Editing an antibody against a Sphingomonas STAS/SEC14 domain protein

The starting design is an antibody Fv, a heavy and a light variable domain, set against a STAS/SEC14 domain-containing protein from an unclassified Sphingomonas. All structures and binding outcomes here are computed predictions, and none is a measurement.

Target sequence, possibly one domain of the full protein: MNGTFDIVVDADRDLVVMRLAGFFDADTLGRFLAARAVAARQLRCGPNRHLSLTDISAISIQAQDMVAAFGAVLADPSFRSRRLAFVVATSLARVQLRRALGRRIDHDVAFFTDHAAAMRWLLTADARQVAA

Starting design: VH: EVQLQESGPSLVKPSQTLSLTCSVTGDSITDGYWSWIRKFPGNKLEYMGYILYDGDTYYHPSLKSRISITRDTSKNQYYLQLNSVTTEDTATYYCARNNLDYWGQGTSVTVSS VL: DIVLTQSPATLSVTPGDSVSLSCRASQSVFNAVHWYQQKSHESPRLLIKYASQSMSGIPSRFSGSGSGTDFTLSINSVETEDFGMYFCQQGLYLPRTFGGGTKLEIK

Backbone model:
Amino acid sequence: MNGTFDIVVDADRDLVVMRLAGFFDADTLGRFLAARAVAARQLRCGPNRHLSLTDISAISIQAQDMVAAFGAVLADPSFRSRRLAFVVATSLARVQLRRALGRRIDHDVAFFTDHAAAMRWLLTADARQVAA
Amino acid sequence: EVQLQESGPSLVKPSQTLSLTCSVTGDSITDGYWSWIRKFPGNKLEYMGYILYDGDTYYHPSLKSRISITRDTSKNQYYLQLNSVTTEDTATYYCARNNLDYWGQGTSVTVSS
Amino acid sequence: DIVLTQSPATLSVTPGDSVSLSCRASQSVFNAVHWYQQKSHESPRLLIKYASQSMSGIPSRFSGSGSGTDFTLSINSVETEDFGMYFCQQGLYLPRTFGGGTKLEIK
């Protein structure tokens, strides 16, 4: 199955929703990185203040060089969000993501198997953090 | 407009600590990430590391035992400290924003007895 | 560390010539290569990001191409203000690394 991605920005909620599916080749990763850079310009908040939902529940097992590339993408400070929810289908994907995220995992990242639950977590926690 | 300006000594003795300041105007160092890069004689560039908006840091592995990048958010400044310098640390030092879209003017540092 | 090899090291041209500068990576960096210009006594200036995306205010005579390991910066009809050093940089893996540079000089 060929790799695909979708990126949607909800600027009113400072939210980026990404879905990645299938088997990524080098061209698809390059197009994803370019599209993410364009999508980031639609945000109204300052750098690194957005919420992010990344749904990889339909992603295939990737080649080792692509796994390394995705690890580098996660380590990139340019797009690091203040909260990050993952939607994953497998325990293996969760383990690989925990390894790639390192210390970040403890405070700003959560894992879900359900997209709606991930969205509620992102938005509910944000509402409680807006109190002055 | 965003501006970055390096400041610090131009001459440092071997085994001493090099300390540089980057003063940022037109943007807040509590957004994005902020880098140090150096250019050796002969036009060789080395990415030294960064400090994130939240204070987390990354250091080049070859420098990790000697480098420290810190900040003062109230002054909108961030700092480079490089310990135990040798003549091989002689370079022009730059600070830069994010994906290196804005650079300071650079400050020349010579390590010599 | 990912090694970026730029060639040629020096390129001597007459204003009006069109030129291509090469950057080769030791392993795939996909499209995550950025190009910088540095004139004498100036700081580097970002020209092109992600292989082909021109920065705002960069003259249209500058363009970039490539993916994977092979990347090219093209200057169509070199002008006198274009002489100086050109660096490529890979922006995917840590540590970020730079090429050794190409000096563009007047023939």
């Amino acid at each position: 199955m060929n790799g695909t991605f979708d990126i949607v920005v909800d600027a009113d909620r400072d939210l980026v929703v990404m879905r990645l599916a299938g088997f990524f080749d080098a061209d698809t990763l390059g197009r994803f990185l370019a599209a993410r850079a364009v999508a980031a310009r639609q945000l109204r908040c300052g750098p690194n203040r957005h919420l992010s939902l990344t749904d990889i529940s339909a992603i295939s097992i990737q080649a080792q060089d692509m796994v390394a590339a995705f690890g580098a993408v996660l380590a990139d400070p340019s797009f690091r969000s203040r909260r990050l929810a993952f939607v994953v289908a497998t325990s293996l994907a969760r383990v690989q993501l925990r390894r790639a995220l390192g210390r970040r995992i403890d405070h700003d990242v959560a894992f879900f198997t359900d997209h709606a639950a991930a969205m509620r977590w992102l938005l509910t926690a944000d509402a409680r953090q807006v109190a002055a | 407009e965003v501006q970055l300006q390096e400041s610090g000594p131009s001459l440092v003795k071997p085994s001493q600590t090099l300390s540089l300041t980057c003063s940022v105007t037109g943007d807040s160092i509590t957004d994005g990430y902020w880098s140090w890069i150096r250019k050796f004689p002969g036009n060789k560039l080395e990415y030294m590391g960064y400090i994130l908006y939240d204070g987390d840091t990354y250091y080049h592995p070859s420098l990790k035992s000697r480098i420290s990048i810190t900040r003062d958010t109230s002054k909108n400044q961030y700092y480079l400290q490089l310990n135990s310098v040798t003549t091989e640390d002689t370079a022009t030092y730059y600070c830069a924003r994010n994906n290196l879209d804005y650079w300071g003017q650079g400050t020349s540092v010579t390590v010599s007895s | 560390d990912i090694v970026l090899t730029q060639s040629p090291a020096t390129l001597s041209v007459t204003p009006g010539d069109s030129v291509s500068l090469s950057c080769r990576a030791s392993q795939s960096v996909f499209n995550a290569v950025h190009w910088y210009q540095q004139k004498s006594h100036e700081s580097p200036r970002l020209l092109i990001k992600y292989a082909s995306q021109s920065m705002s205010g960069i003259p249209s005579r500058f363009s970039g191409s490539g993916s994977g390991t092979d990347f090219t910066l093209s200057i169509n009809s070199v002008e006198t203000e274009d002489f100086g050093m050109y660096f490529c940089q890979q922006g995917l893996y840590l540590p970020r690394t730079f090429g050794g540079g190409t000096k563009l000089e007047i023939k």

Numbering runs sequentially along each chain, and antibody residues are marked heavy or light. The heavy chain sits on target loops. Heavy Asp31 forms a salt bridge with target Arg49, heavy Asp54 and Asp56 pair with target Arg80, and heavy Tyr33, Tyr50 and Leu52 gather around target Pro77.

The light chain mostly meets helices. Light Phe30 lies against target Ala26, Leu29, Met66 and Ala69, light Tyr93 covers target Ala69 and Ala72, and light Arg96 pairs with Asp76 in a target loop. Each variant is compared with the parent sequence, the best design up to that point.

Variant 1. Changing heavy tyrosine 50 to tryptophan, heavy leucine 52 to proline, heavy asparagine 99 to serine and light phenylalanine 30 to arginine is predicted to impair binding severely. No reliable pose emerges, so only the old contacts offer clues. The edits alter two neighbors of target Pro77, shorten a hydrogen-bond partner of target Ser78 and bring a charge to the nonpolar patch around target Leu29. Any of these could be responsible, and the parent sequence stays.

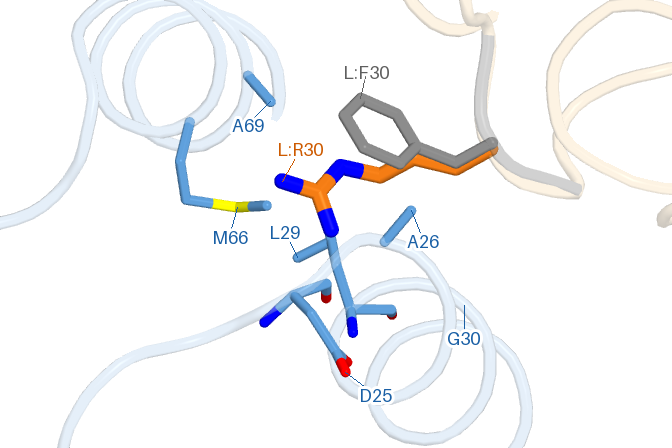
Light phenylalanine 30 to arginine, laid onto the earlier pose near target Ala26, Leu29, Met66 and Ala69, with the old side chain gray, the new one orange and target residues blue. These views use one predicted model apiece and draw its polar contacts as dashes; the text follows the consensus of the predictions, so the two can differ.

Variant 2. With light tyrosine 93 to asparagine, predicted affinity decreases sharply. In the parent sequence this CDR-L3 ring rests on target Ala69 and Ala72, while the variant cannot be placed with confidence. Alanines leave a helix surface open to a broad ring, and a short polar amide probably cannot cover it. The tyrosine is kept.

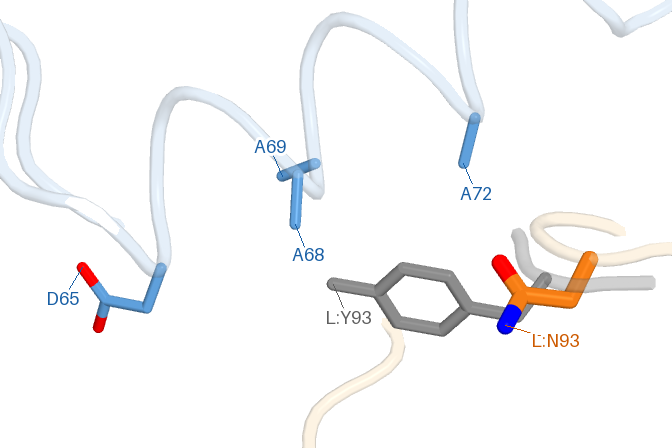
Light tyrosine 93 to asparagine, with target Asp65, Ala68, Ala69 and Ala72.

Variant 3. Heavy threonine 30 to aspartate, together with light tyrosine 50 to leucine, is expected to help. The contacts do little to explain why. Heavy Thr30 made a backbone hydrogen bond to target Arg49, which the aspartate only grazes. Light Tyr50 brushed target Leu33, and the leucine brushes Leu33, Ala34 and Ala37. Heavy Tyr53 also loses its packing on target Arg80. An acid near Arg49 may be favorable, but this variant cannot separate the edits. Both enter the parent sequence.

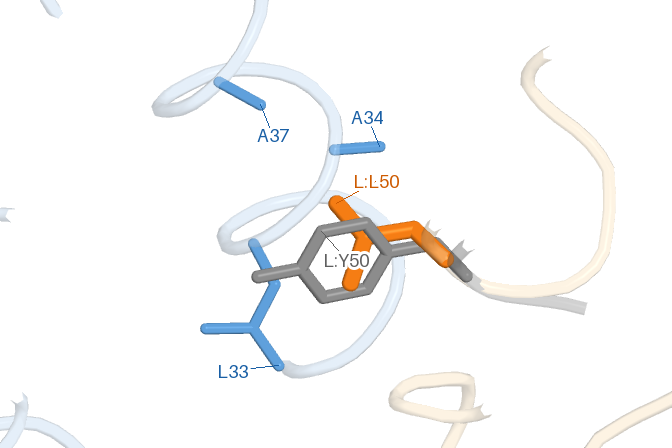
Light tyrosine 50 to leucine, with target Leu33, Ala34 and Ala37.

Variant 4. Heavy leucine 52 to phenylalanine is predicted to improve binding. The CDR-H2 leucine touched target Pro77 and Arg80, and the ring keeps both while reaching Asn48. Nearby, heavy Asp30 gains a salt bridge with target Arg49, and heavy Tyr53 packs against that arginine and hydrogen bonds to the backbone of target Asn48. Heavy Gly32 gives up its own bond to Asn48. The larger, flatter side chain seems to fill the space between the target loops better, and it is carried forward.

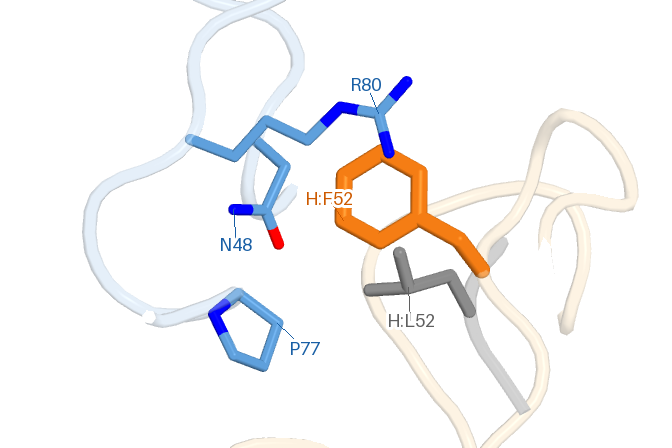
Heavy leucine 52 to phenylalanine, with target Asn48, Pro77 and Arg80.

Variant 5. Returning light leucine 50 to tyrosine is predicted to be harmless, with no clear gain. The tyrosine settles against target Leu33, Ala37 and Phe79, a fuller contact than the leucine's glancing one, yet the outcome hardly moves. This CDR-L2 position appears to accept either residue, which hints that the aspartate mattered more in variant 3. The parent sequence keeps leucine.

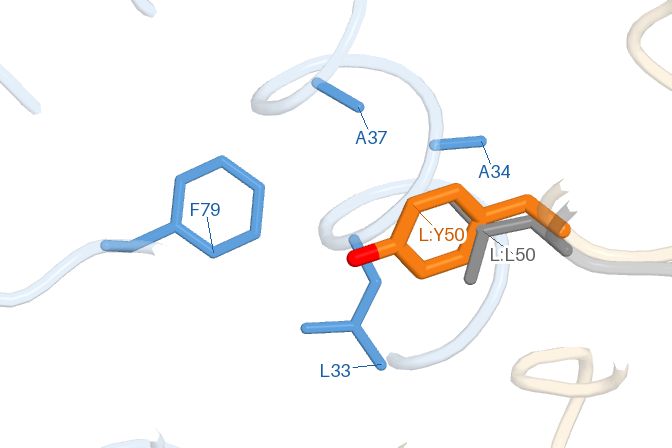
Light leucine 50 to tyrosine, with target Leu33, Ala34, Ala37 and Phe79.

Variant 6. A combination of heavy aspartate 30 to glutamate, heavy aspartate 31 to leucine, heavy tyrosine 33 to alanine and light phenylalanine 30 to arginine underperforms badly in silico. It yields no trustworthy pose. Both aspartates paired with target Arg49, and now one is longer and the other has lost its charge. Alanine removes the ring that lay on target Pro77 and Ser78, and arginine again faces a nonpolar patch. The blame cannot be divided, and all four edits are dropped.

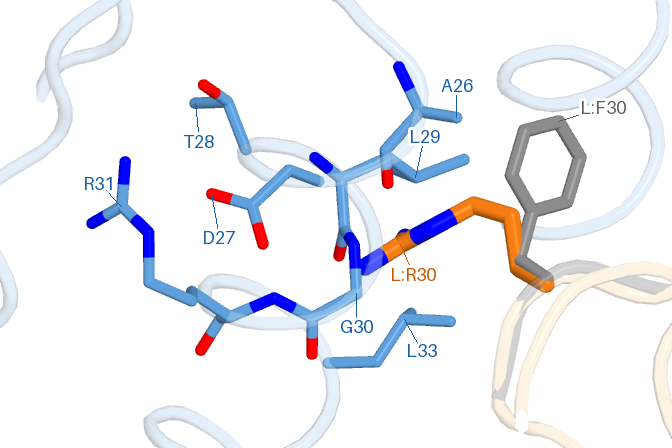
Light phenylalanine 30 to arginine, laid onto the earlier pose near target Ala26, Leu29, Gly30 and Leu33.

Variant 7. Changing heavy tyrosine 53 to asparagine, light phenylalanine 30 to glycine, light leucine 50 to tyrosine and light tyrosine 93 to glutamate is expected to hurt a great deal. The complex has no dependable pose. Rings disappear from target Asn48 and Arg49, from the Leu29 patch and from Ala72. Since light Tyr50 was neutral alone, those losses are the likelier cause, and variant 2 already points to light position 93. Nothing is carried forward.

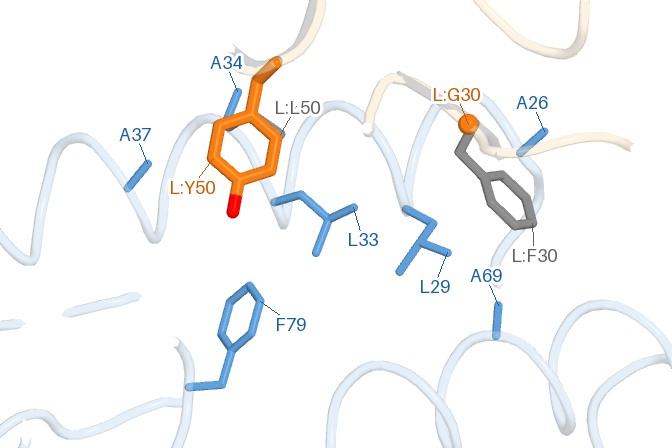
Light phenylalanine 30 to glycine and light leucine 50 to tyrosine, laid onto the earlier pose near target Ala26, Leu29, Leu33, Ala37 and Ala69.

Variant 8. Heavy tyrosine 53 to tryptophan with heavy aspartate 54 to glutamate leaves predicted affinity about where it was. Tryptophan preserves the tyrosine's contacts with target Asn48 and Arg49 and extends to Arg82. Glutamate retains the salt bridge to target Arg80 but sits near the like-charged target Asp108. Heavy Asn99 and light Arg96 gain hydrogen bonds to target Ser78. These conservative edits may each be neutral, or they may cancel. The parent sequence stands.

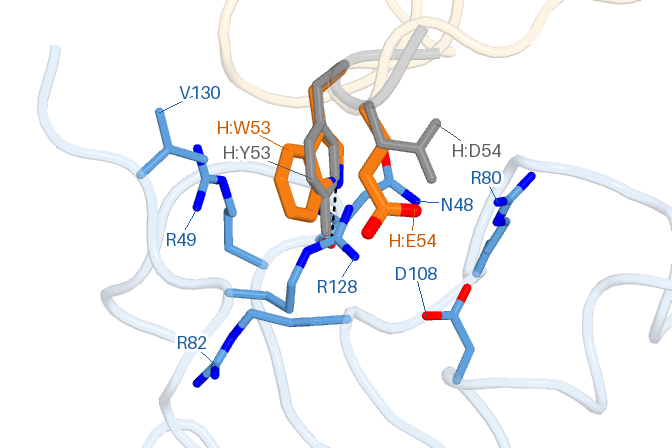
Heavy tyrosine 53 to tryptophan and heavy aspartate 54 to glutamate, with target Asn48, Arg49, Arg80, Arg82 and Asp108.

Variant 9. Together, heavy tyrosine 33 to glutamate, heavy tyrosine 50 to glutamate, heavy asparagine 99 to threonine and light asparagine 31 to leucine are predicted to be very harmful. The antibody moves to a different pose. The tyrosines had covered target Pro77, whereas both glutamates end up near target Asp114, which should repel them. Heavy position 99 trades a faint touch on target Ser78 for one on Asp114, and light position 31 leaves target Gly30 for Asp6 and Arg19. Replacing the rings around the proline with charges plausibly undermines the original site, though no edit is isolated. The variant is set aside.

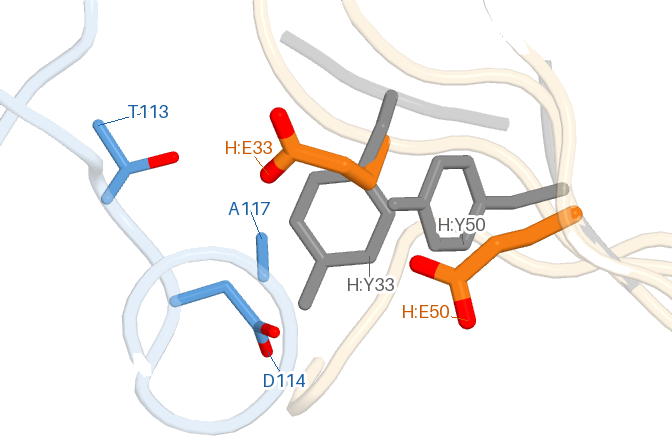
Heavy tyrosine 33 to glutamate and heavy tyrosine 50 to glutamate, with the old binder laid onto the new pose near target Thr113, Asp114 and Ala117.

Variant 10. On its own, heavy tyrosine 50 to methionine is predicted to impair binding greatly. Methionine still touches target Pro77, and light Arg96 now does too, but other contacts fall away. Heavy Asp30 loses its salt bridge to target Arg49, heavy Tyr33 its hydrogen bond to target Ser78, and heavy Phe52 its packing on target Asn48. Aromatic rings stack well on proline, and this one may also hold its neighbors in place better than a flexible chain can. Tyrosine stays.

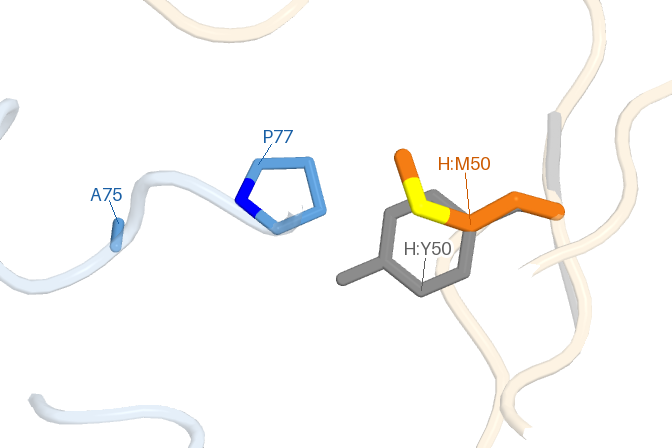
Heavy tyrosine 50 to methionine, with target Ala75 and Pro77.

Variant 11. The set of heavy asparagine 99 to glutamate, heavy leucine 100 to phenylalanine, light phenylalanine 30 to tyrosine and light leucine 50 to tyrosine outperforms the parent sequence in silico. Neither new CDR-H3 residue holds a lasting contact with the target. Light Tyr30 covers the same patch as the phenylalanine, and light Tyr50 lies more fully on target Leu33 and Ala37, though that edit was neutral alone. Light Gln53 gains a hydrogen bond to target Arg41, while heavy Tyr33 loses its bond to target Ser78 and heavy Asn98 leaves target Pro47. These shifts do not pin down the source of the gain. All four edits join the parent sequence.

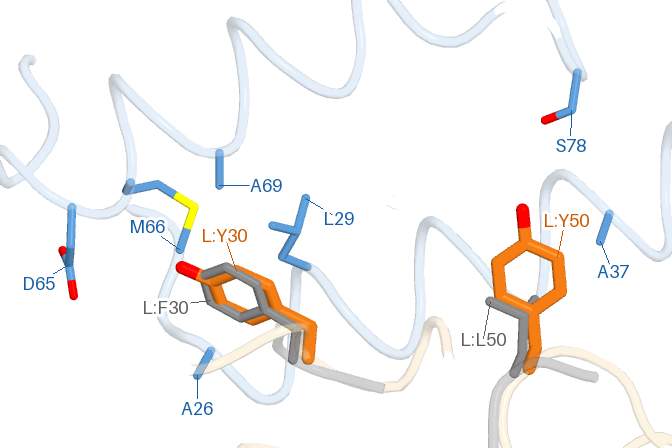
Light phenylalanine 30 to tyrosine and light leucine 50 to tyrosine, with target Ala26, Leu29, Ala37, Met66 and Ala69.

Variant 12. Predicted affinity decreases steeply with heavy tyrosine 33 to glutamate and light arginine 96 to asparagine. No convincing pose is found. The pair removes a ring from target Pro77 and Ser78 and takes away the salt bridge to target Asp76. It also makes the antibody more negative near that aspartate, which may add to the cost. Either edit could dominate, and neither is kept.

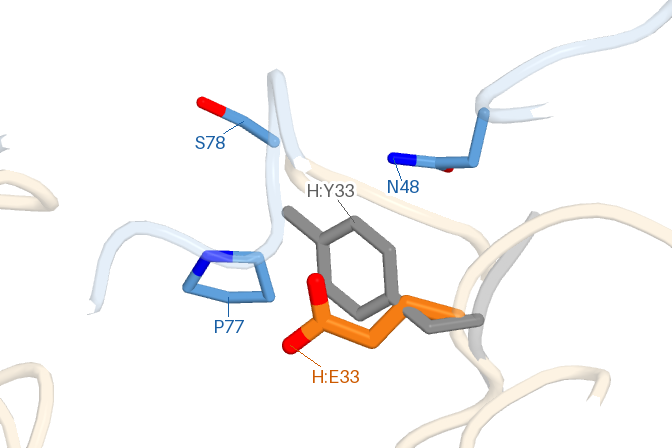
Heavy tyrosine 33 to glutamate, laid onto the earlier pose near target Asn48, Pro77 and Ser78.

Variant 13. Heavy tyrosine 50 to valine is expected to hurt substantially. Valine makes no sustained contact with the target, apparently being too short to reach Pro77. Light Leu94 picks up the proline, and heavy Asp31 loses its packing on target Pro47. Read alongside the methionine result, this suggests that hydrophobicity alone cannot stand in for the tyrosine's shape. The parent sequence is unchanged.

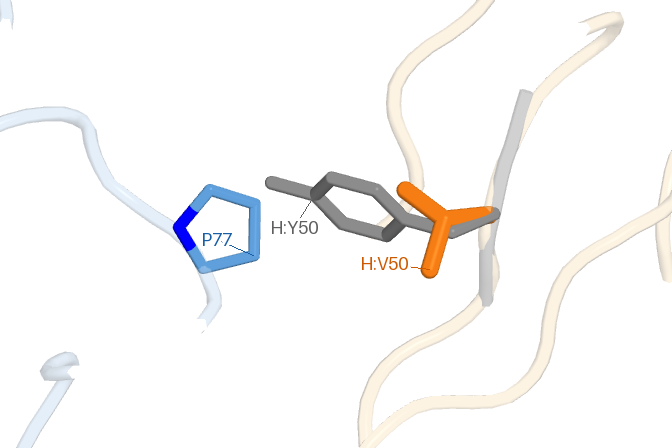
Heavy tyrosine 50 to valine, with target Pro77.

Variant 14. Heavy aspartate 54 to proline is predicted to be harmful, though less drastically than the edit in variant 13. The salt bridge to target Arg80 disappears, and neighboring heavy Tyr53 loses its hydrogen bond to the backbone of target Asn48. Removing a negative charge near target Asp108 evidently does not compensate. Because glutamate was tolerated in variant 8, the lost acid is a likely cause, although proline may also distort the loop. Aspartate remains.

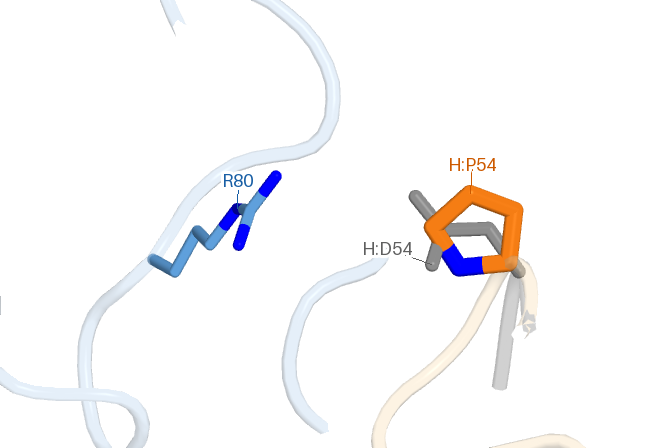
Heavy aspartate 54 to proline, with target Arg80.

Variant 15. Light tyrosine 30 to asparagine plus light asparagine 31 to leucine underperforms by a wide margin in silico. Light position 30 abandons target Ala26, Leu29, Met66 and Ala69 for Gly30 and Leu33. The leucine touches target Ala34, but its side chain cannot replace the asparagine's hydrogen bond to the backbone of target Gly30. Light Tyr50 also loses target Leu33, light Gln53 its bond to the backbone of target Ala34, and heavy Asp31 its contact with target Pro47. CDR-L1 seems to slip along the helix, and both edits are discarded.

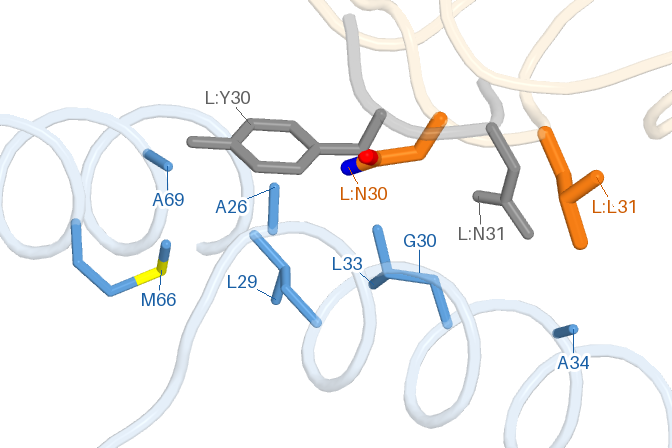
Light tyrosine 30 to asparagine and light asparagine 31 to leucine, with target Ala26, Leu29, Gly30, Leu33, Ala34, Met66 and Ala69.

The best design overall is variant 11, which has a confidently modeled interface and is predicted to bind far better than the start. It carries heavy Asp30, Phe52, Glu99 and Phe100 and light Tyr30, with light position 50 back at its original tyrosine.

Final design: VH: EVQLQESGPSLVKPSQTLSLTCSVTGDSIDDGYWSWIRKFPGNKLEYMGYIFYDGDTYYHPSLKSRISITRDTSKNQYYLQLNSVTTEDTATYYCARNEFDYWGQGTSVTVSS VL: DIVLTQSPATLSVTPGDSVSLSCRASQSVYNAVHWYQQKSHESPRLLIKYASQSMSGIPSRFSGSGSGTDFTLSINSVETEDFGMYFCQQGLYLPRTFGGGTKLEIK

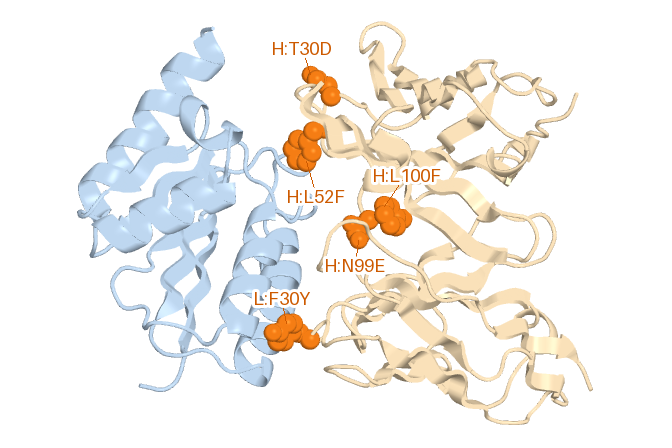
The whole final complex, with the target pale blue, the binder pale orange and the side chains that differ from the start as orange spheres.

For this target, the predictions favor aromatic rings over its nonpolar surfaces and complementary charges on its loops. Single edits give the firmest evidence, supporting heavy Tyr50 and Phe52 at target Pro77, light Tyr93 at target Ala72, and heavy Asp54 at target Arg80. Combined edits and contacts also support heavy Tyr33, an aromatic at heavy 53, and phenylalanine or tyrosine at light 30 over target Leu29 and Met66. With similar caution, they favor acids at heavy 30 and 31 for target Arg49, light Arg96 for target Asp76, and light Asn31 for the backbone of target Gly30.

Light position 50 has room for either leucine or tyrosine. The changes to avoid, as modeled, are smaller or charged replacements for the rings at heavy 33 and 50 and light 30 and 93, and the loss of the acid at heavy 54.